# Designing a nanobody against an acidic β-strand surface

A protein surface built from β-strands and crowded with carboxylates is chemically awkward to bind. Its charged groups are costly to strip of water, and its few hydrophobic side chains lie scattered among polar ones. Such a surface was the site considered here, on a twin-arginine translocation signal domain-containing protein from Halobacteria. All structures and binding outcomes were predicted by computation, and none came from an assay.

Target sequence: MMPSRRTFLRSGGIAAIGGLAGCLTDDTEPKAVIEHIRLENHRRETGYVFTVRILEEDEVLFEEIRELGAAGEGKAYADFESPLSSPGQYTIQVDVDGDSANVDTQSLISESKECLRLQFYLGASTLHHEHTSYGCE

Starting nanobody (VHH): EVQLVESGGGLVQPGRSLTLSCAASGFTFSTATMGWYRQAPGKQRELVAAILRDRTAYADSVKGRFTISRDNAKNSIYLQMNSLRPEDTALYYCAALTAGKSSETYWGQGTQVTVSS

Backbone model:
Amino acid sequence: MMPSRRTFLRSGGIAAIGGLAGCLTDDTEPKAVIEHIRLENHRRETGYVFTVRILEEDEVLFEEIRELGAAGEGKAYADFESPLSSPGQYTIQVDVDGDSANVDTQSLISESKECLRLQFYLGASTLHHEHTSYGCE
Amino acid sequence: EVQLVESGGGLVQPGRSLTLSCAASGFTFSTATMGWYRQAPGKQRELVAAILRDRTAYADSVKGRFTISRDNAKNSIYLQMNSLRPEDTALYYCAALTAGKSSETYWGQGTQVTVSS
């Protein structure tokens, strides 16, 4: 079933007032549940500082900083379980040395797949990200 | 215009201490992630320490010896460097990662720290 953007129109002649905004853009869009964010440093030369932010529009709701050691030397990863308590429409931003990934949760979910696990990893050339979306249980 | 101005570098003997300062302007300082990086000749720039609000992170090579701090009233960060070693010799850069969807990373010009007898 498609995430519902209310198909339109309530009866009534007041199309230029609240009816349009209420029907098409209301809370029918799915909201993401971020269950897990994993950070990994795959470079073996040195450690790197990862900054993680989760934003709703431009408001920062979660922010953390972690130094991840060189790959193979332990502590080259970090895990954040359920960083927010509420479903929402979020942007996840991860930065390492000015190399940034920005991920819009709305592009990753659907009405039947609202839960997300995300992985960000610093590879040989750049910062990468991957996700798994699924139905919340 | 974003500006980051480092100061406090110099020549010091091993085992001594030094404090670096970075004065910032042109962005919302209190929400930015601020940090110190260093680059020795022939090496890549590497993290030394970073601070986000009241949270800090340190490279393993400096833990227990270096302390980063911030003063939002003065738009400044500091790096207290104790028990300096020759391998700490590098050009030290202040860095800022601004908050928000259009975040950017800014770098200062650097201040030289040389640890030698």

Residues were numbered sequentially along each chain, not by an antibody scheme. A script generated each candidate by making substitutions in the template, the best design up to that point. The first template was the starting nanobody, which could not be placed on the target with confidence.

## Candidate 1: L52I, L97S and S103T

The first candidate altered L52 in CDR2 and L97 and S103 in CDR3, none of which had assignable contacts. Predicted binding was reduced. The pose remained uncertain, leaving no structural explanation.

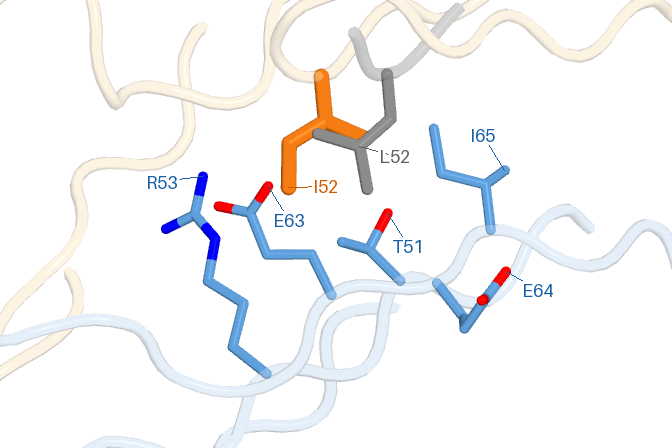
Binder L52I near target T51, R53 and E63–I65, with the old side chain gray, the new one orange and the target's residues blue. These views use one predicted model apiece and draw its polar contacts as dashes; the text goes by what most predictions agree on, which may be fewer bonds.

## Candidate 2: T98N, G100R and S103D

An amide and two opposite charges entered CDR3, at positions whose partners were likewise unknown. This reduced predicted binding, and again no reliable complex emerged to show why.

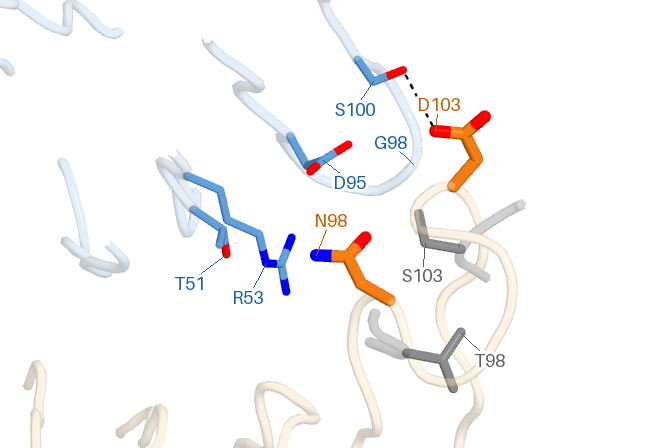
Binder T98N and S103D near target T51, R53, D95, G98 and S100, with the template overlaid on the candidate's pose.

## Candidate 3: A50Y, T98Q and S103L

Larger side chains replaced A50 in CDR2 and T98 and S103 in CDR3, all without established contacts. Predicted binding was reduced. The placement was too doubtful to interpret, and the starting nanobody remained the template.

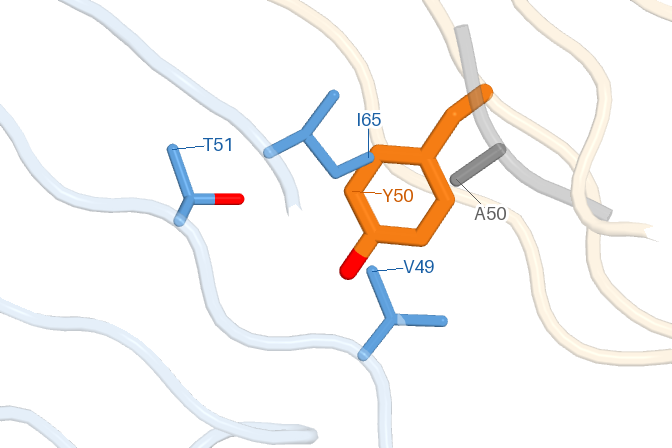
Binder A50Y near target V49, T51 and I65.

## Candidate 4: R55Q, S103A and T105S

Here a CDR2 arginine became a neutral glutamine and two CDR3 side chains were trimmed, none having had a defined partner. Predicted binding was greatly improved, and the candidate became the template.

A confident pose appeared, in which binder Q55 hydrogen-bonded to the backbone of target E63 and I65 and rested against E64 and I65. Binder A103 and S105 only grazed target D95 and G98, respectively. An amide can both donate and accept hydrogen bonds, which probably suited it to an exposed strand backbone, although the three substitutions were not tested separately.

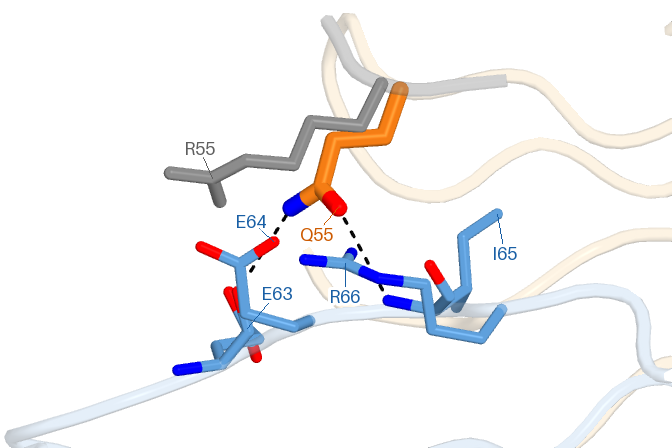
Binder R55Q beside target E63, E64, I65 and R66.

## Candidate 5: Q55H and Y58T

Histidine replaced the backbone-bonding Q55, and threonine replaced binder Y58, which lightly touched target E67. Predicted binding was sharply reduced, and the pose became uncertain. A rigid imidazole may have failed to reproduce the amide's hydrogen bonds, though Y58T could also have contributed.

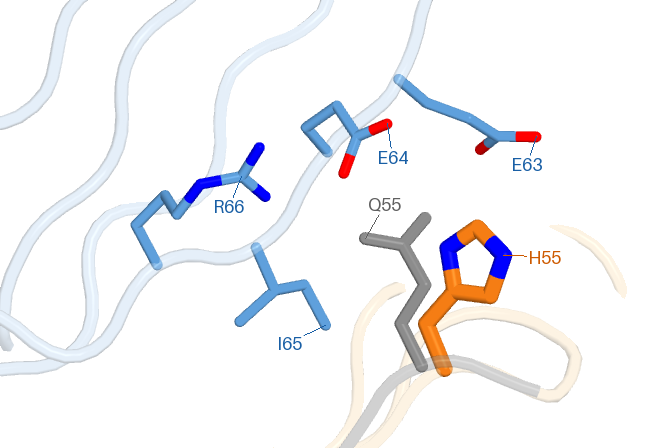
Binder Q55H beside target E63–R66.

## Candidate 6: A57I, L97A and A99Q

In the template, binder A57 lay against target E67, L97 against target T51 and D95, and A99 just reached target R53. Replacing all three greatly reduced predicted binding.

Binder I57 spread across target I65, R66 and E67, and Q99 hydrogen-bonded to target R53, but A97 kept no stable contact. Lost packing at position 97 may have outweighed the additions.

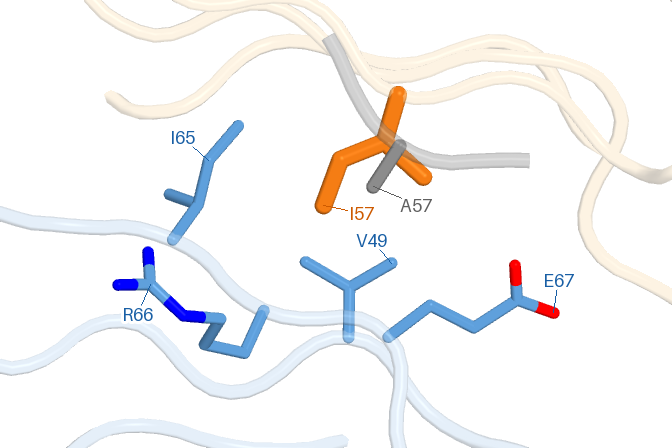
Binder A57I near target V49, I65, R66 and E67.

## Candidate 7: L52G and Y58N

These CDR2 substitutions removed the leucine that covered target E63 and I65 and shrank the tyrosine bordering target E67. Predicted binding was strongly reduced.

Binder G52 and N58 made only marginal contacts. The salt bridge from binder R53 to target E63 disappeared, as did the packing of binder A50 against target V49. Despite new hydrogen bonds elsewhere, glycine plausibly left a gap and loosened CDR2.

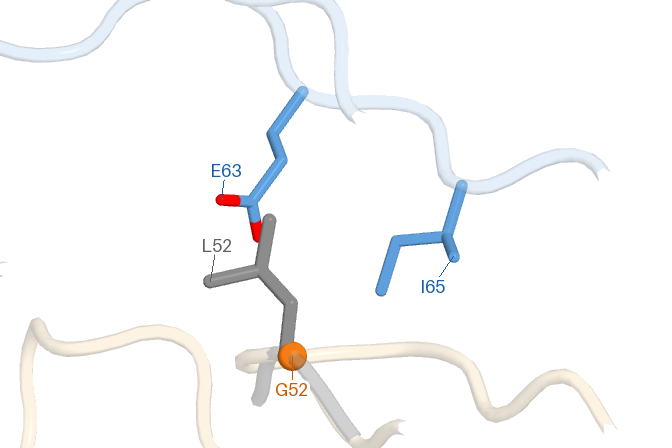
Binder L52G near target E63 and I65, with the template overlaid on the candidate's pose.

## Candidate 8: L52V and S105R

The same leucine was shortened to valine, while binder S105, which brushed target G98, became arginine. The result was a large reduction in predicted binding.

Binder V52 still met target E63 and I65, and R105 formed a salt bridge with target D95. However, binder A50 left target V49, and binder T31 lost its backbone hydrogen bond to target R53. Both losses had also accompanied L52G, suggesting that leucine's length helped seat the neighbouring residues.

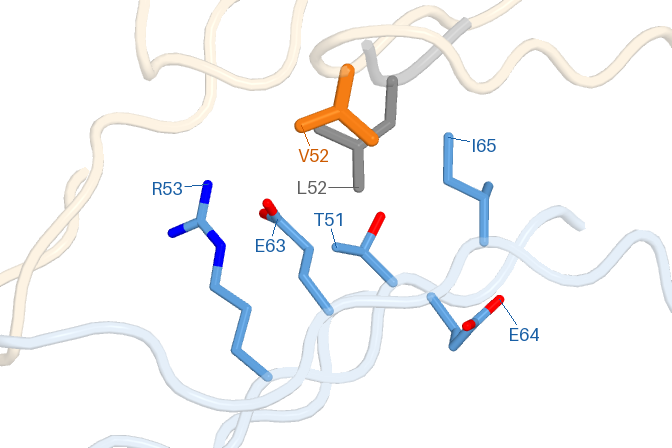
Binder L52V near target T51, R53 and E63–I65.

## Candidate 9: T33I, Q55R and T56A

Binder T33 in CDR1 had hydrogen-bonded to target R53, Q55 had held the strand backbone, and T56 had skimmed target I65. With these replaced, predicted binding was reduced.

Binder I33 lay against target T51 and R53. The restored R55 paired with target E64, but gave up the backbone bonds and approached the positive target R66. This was probably a poor exchange, although arginine at 55 did not in itself prevent a defined pose.

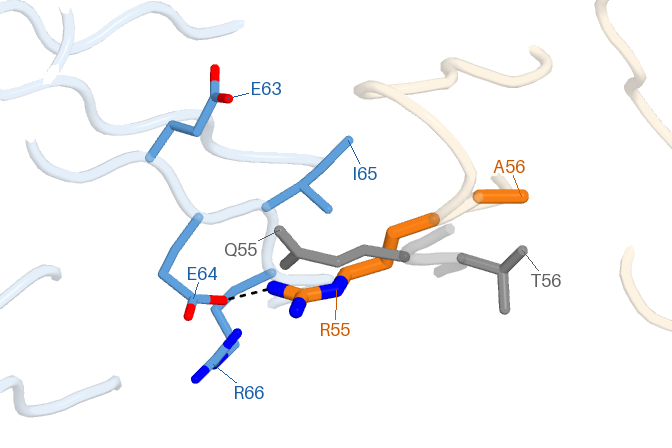
Binder Q55R and T56A beside target E63–R66.

## Candidate 10: L97F and A99R

Two CDR3 residues were enlarged: L97, which contacted target T51 and D95, and A99, at the fringe of target R53. Predicted binding improved, and both substitutions entered the template.

Binder F97 settled against target D97, while R99 lay along target R53 and V60 despite the nearby like charge. Binder T33 and framework Y37 gained hydrogen bonds to target T51 and D97, respectively, although a backbone bond from binder G100 to target Q93 was lost. The new packing and bonds apparently outweighed these costs.

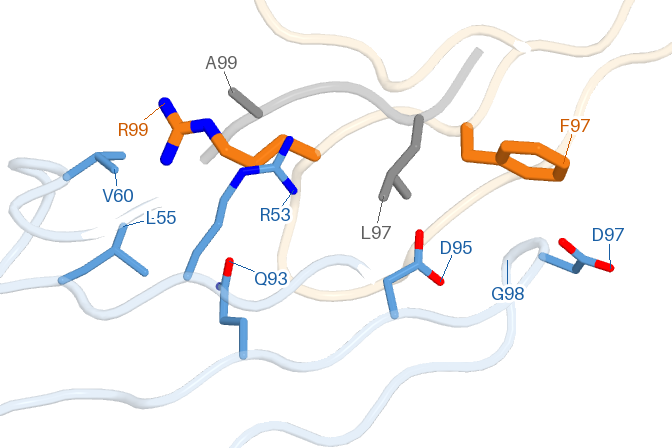
Binder A99R and L97F near target R53, V60, D95 and D97.

## Candidate 11: Y58H, A59N and F97K

Binder Y58 and A59, both in faint contact with target E67, were changed along with F97, the ring against target D97. Predicted binding was greatly reduced.

The CDR2 replacements stayed peripheral, K97 scarcely reached target D95 and G98, and binder Y37 lost its bond to target D97. Even among aspartates, a positive charge seemed a poor substitute for aromatic packing.

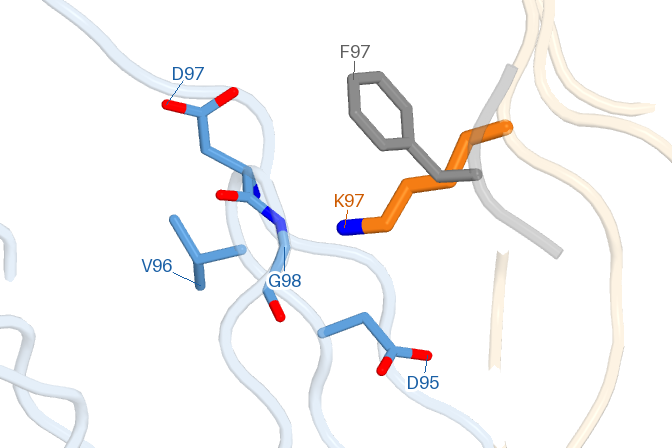
Binder F97K near target D95, V96, D97 and G98.

## Candidate 12: F97E and R99Q

Glutamate replaced the ring on target D97, and glutamine replaced the arginine lying along target R53 and V60. Together they reduced predicted binding severely.

The nanobody adopted a different pose, with E97 bridging to target K75 close to the like-charged E67, and Q99 hydrogen-bonding to that same target glutamate. Repulsion from target D95 and D97 may have disfavoured the earlier arrangement.

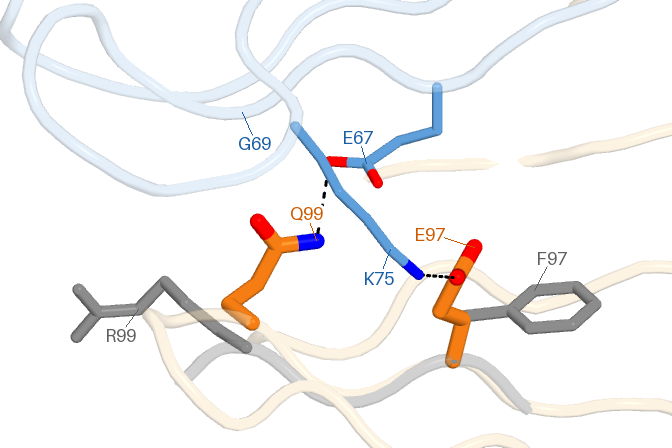
Binder R99Q and F97E near target E67, G69 and K75, with the template overlaid on the candidate's pose.

## Candidate 13: T31W, R53M and Q55L

Three polar binder residues became hydrophobic. T31 had made a backbone hydrogen bond to target R53, the binder's own R53 had paired with target E63, and Q55 had bonded to the strand backbone. Predicted binding was greatly reduced, and no dependable pose remained. Methionine and leucine could not supply the two CDR2 polar interactions, a likely cause, though tryptophan's bulk may also have mattered.

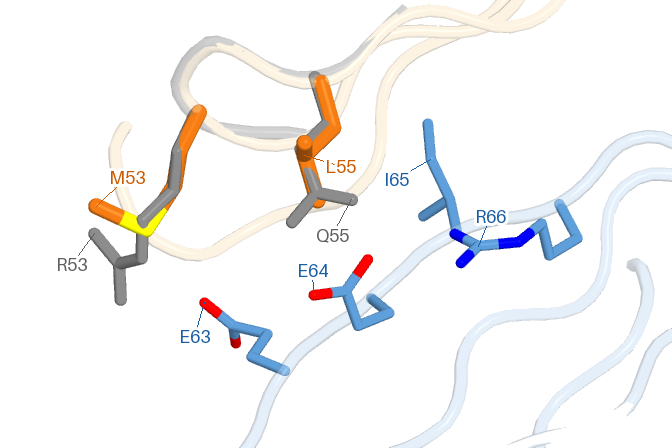
Binder Q55L and R53M near target E63–R66, with the candidate overlaid on the template's pose.

## Candidate 14: I51T, D54E and E104K

Binder I51 in CDR2 only grazed target I65, while D54 in CDR2 and E104 in CDR3 had no persistent partner. Their substitution improved predicted binding, and all three changes were carried forward.

The new residues were just as peripheral, and the one gain was binder K101 packing against target N102. Direct contacts therefore explained little. Reversing the charge at 104 may have favoured longer-range attraction to the acidic target.

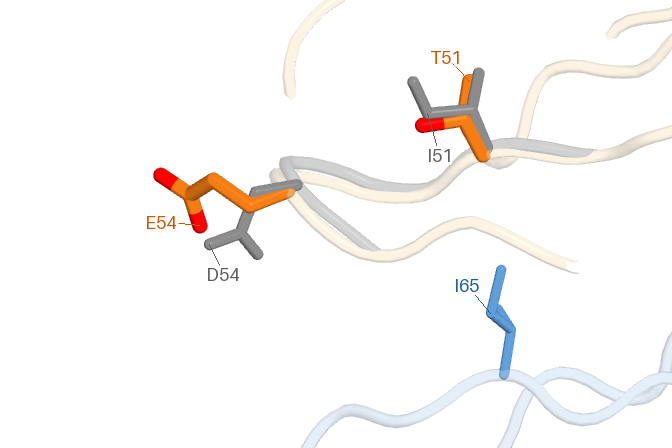
Binder I51T and D54E with target I65.

## Candidate 15: A57H and A59R

Two CDR2 alanines were enlarged: A57, which sat against target E67, and A59, which touched it faintly. Predicted binding was sharply reduced, and the nanobody could no longer be placed reliably. Crowding may have overridden any attraction to the glutamate, in keeping with the result for the candidate carrying A57I.

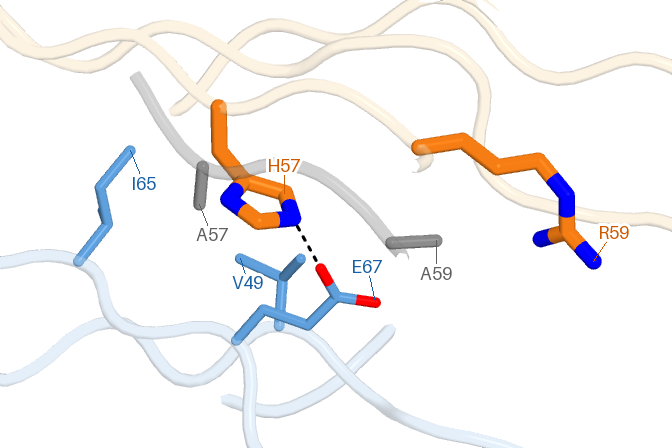
Binder A57H and A59R near target V49, I65 and E67.

## Candidate 16: T56P and F97L

Proline replaced binder T56, at the margin of target I65, and F97, on target D97, reverted to leucine. A large reduction in predicted binding followed.

The pose shifted, leaving P56 without a lasting contact and L97 against target T51, R53 and D95. New hydrogen bonds formed, but binder T31, T33 and Y37 lost their previous ones. Because leucine had been tolerated in an earlier template, proline's constraint on the CDR2 backbone may have shared responsibility.

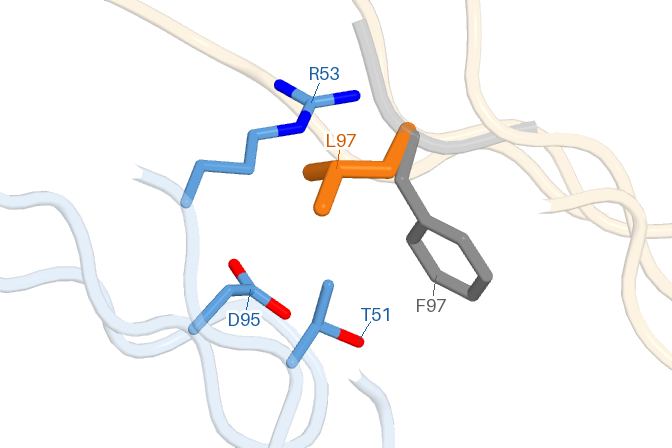
Binder F97L near target T51, R53 and D95, with the template overlaid on the candidate's pose.

## Candidate 17: T51V, R53H and Q55I

Within CDR2, binder T51 had brushed target I65, binder R53 had formed the salt bridge to target E63, and Q55 had bonded to the adjoining backbone. Predicted binding was greatly reduced by their replacement. No credible pose was found, probably because the same two polar interactions were removed as in candidate 13.

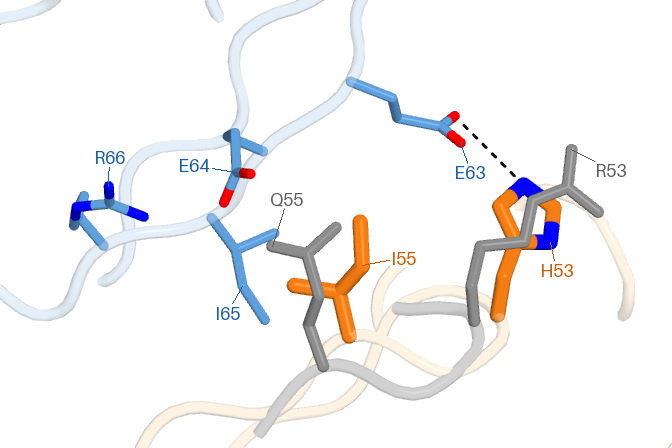
Binder Q55I and R53H near target E63–R66.

## The resulting design

Candidate 14 was the best design overall, with a confident interface and predicted binding greatly improved over the start. It carried I51T, D54E, R55Q, L97F, A99R, S103A, E104K and T105S.

Final sequence: EVQLVESGGGLVQPGRSLTLSCAASGFTFSTATMGWYRQAPGKQRELVAATLREQTAYADSVKGRFTISRDNAKNSIYLQMNSLRPEDTALYYCAAFTRGKSAKSYWGQGTQVTVSS

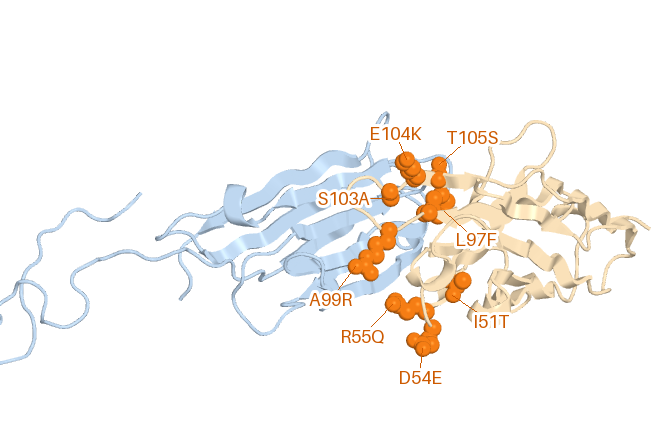
The whole final complex, with the target pale blue, the binder pale orange and side chains that differ from the start as orange spheres.

## What the target asked of a binder

Because substitutions always came in groups, preferences at single positions remained inferences. In CDR2, the predictions favoured a close fit along the target's E63–E67 strand: glutamine at 55 to bond with the backbone, arginine at 53 to pair with E63, leucine at 52 to cover E63 and I65, and a small residue at 57 against E67. Binder L47 and A50 extended the packing to target V49, while binder T31 and T33 hydrogen-bonded to target R53 and T51, respectively.

In CDR3, they favoured an aromatic ring at 97 against target D97, supported by a hydrogen bond from binder Y37. Arginine suited position 99, lying along target R53 and V60 and bonding to the backbone of target D58. Binder K101 and A103 added packing against target N102 and D95, and positive charge away from direct contact may have helped.

The predictions disfavoured designs that replaced the amide at 55, shortened 52, enlarged 57, put proline at 56, or made 97 small or charged. New salt bridges did not rescue candidates that disturbed the existing fit. For all its acidity, this surface appeared to reward backbone hydrogen bonds and well-sized side chains more than additional charge pairs.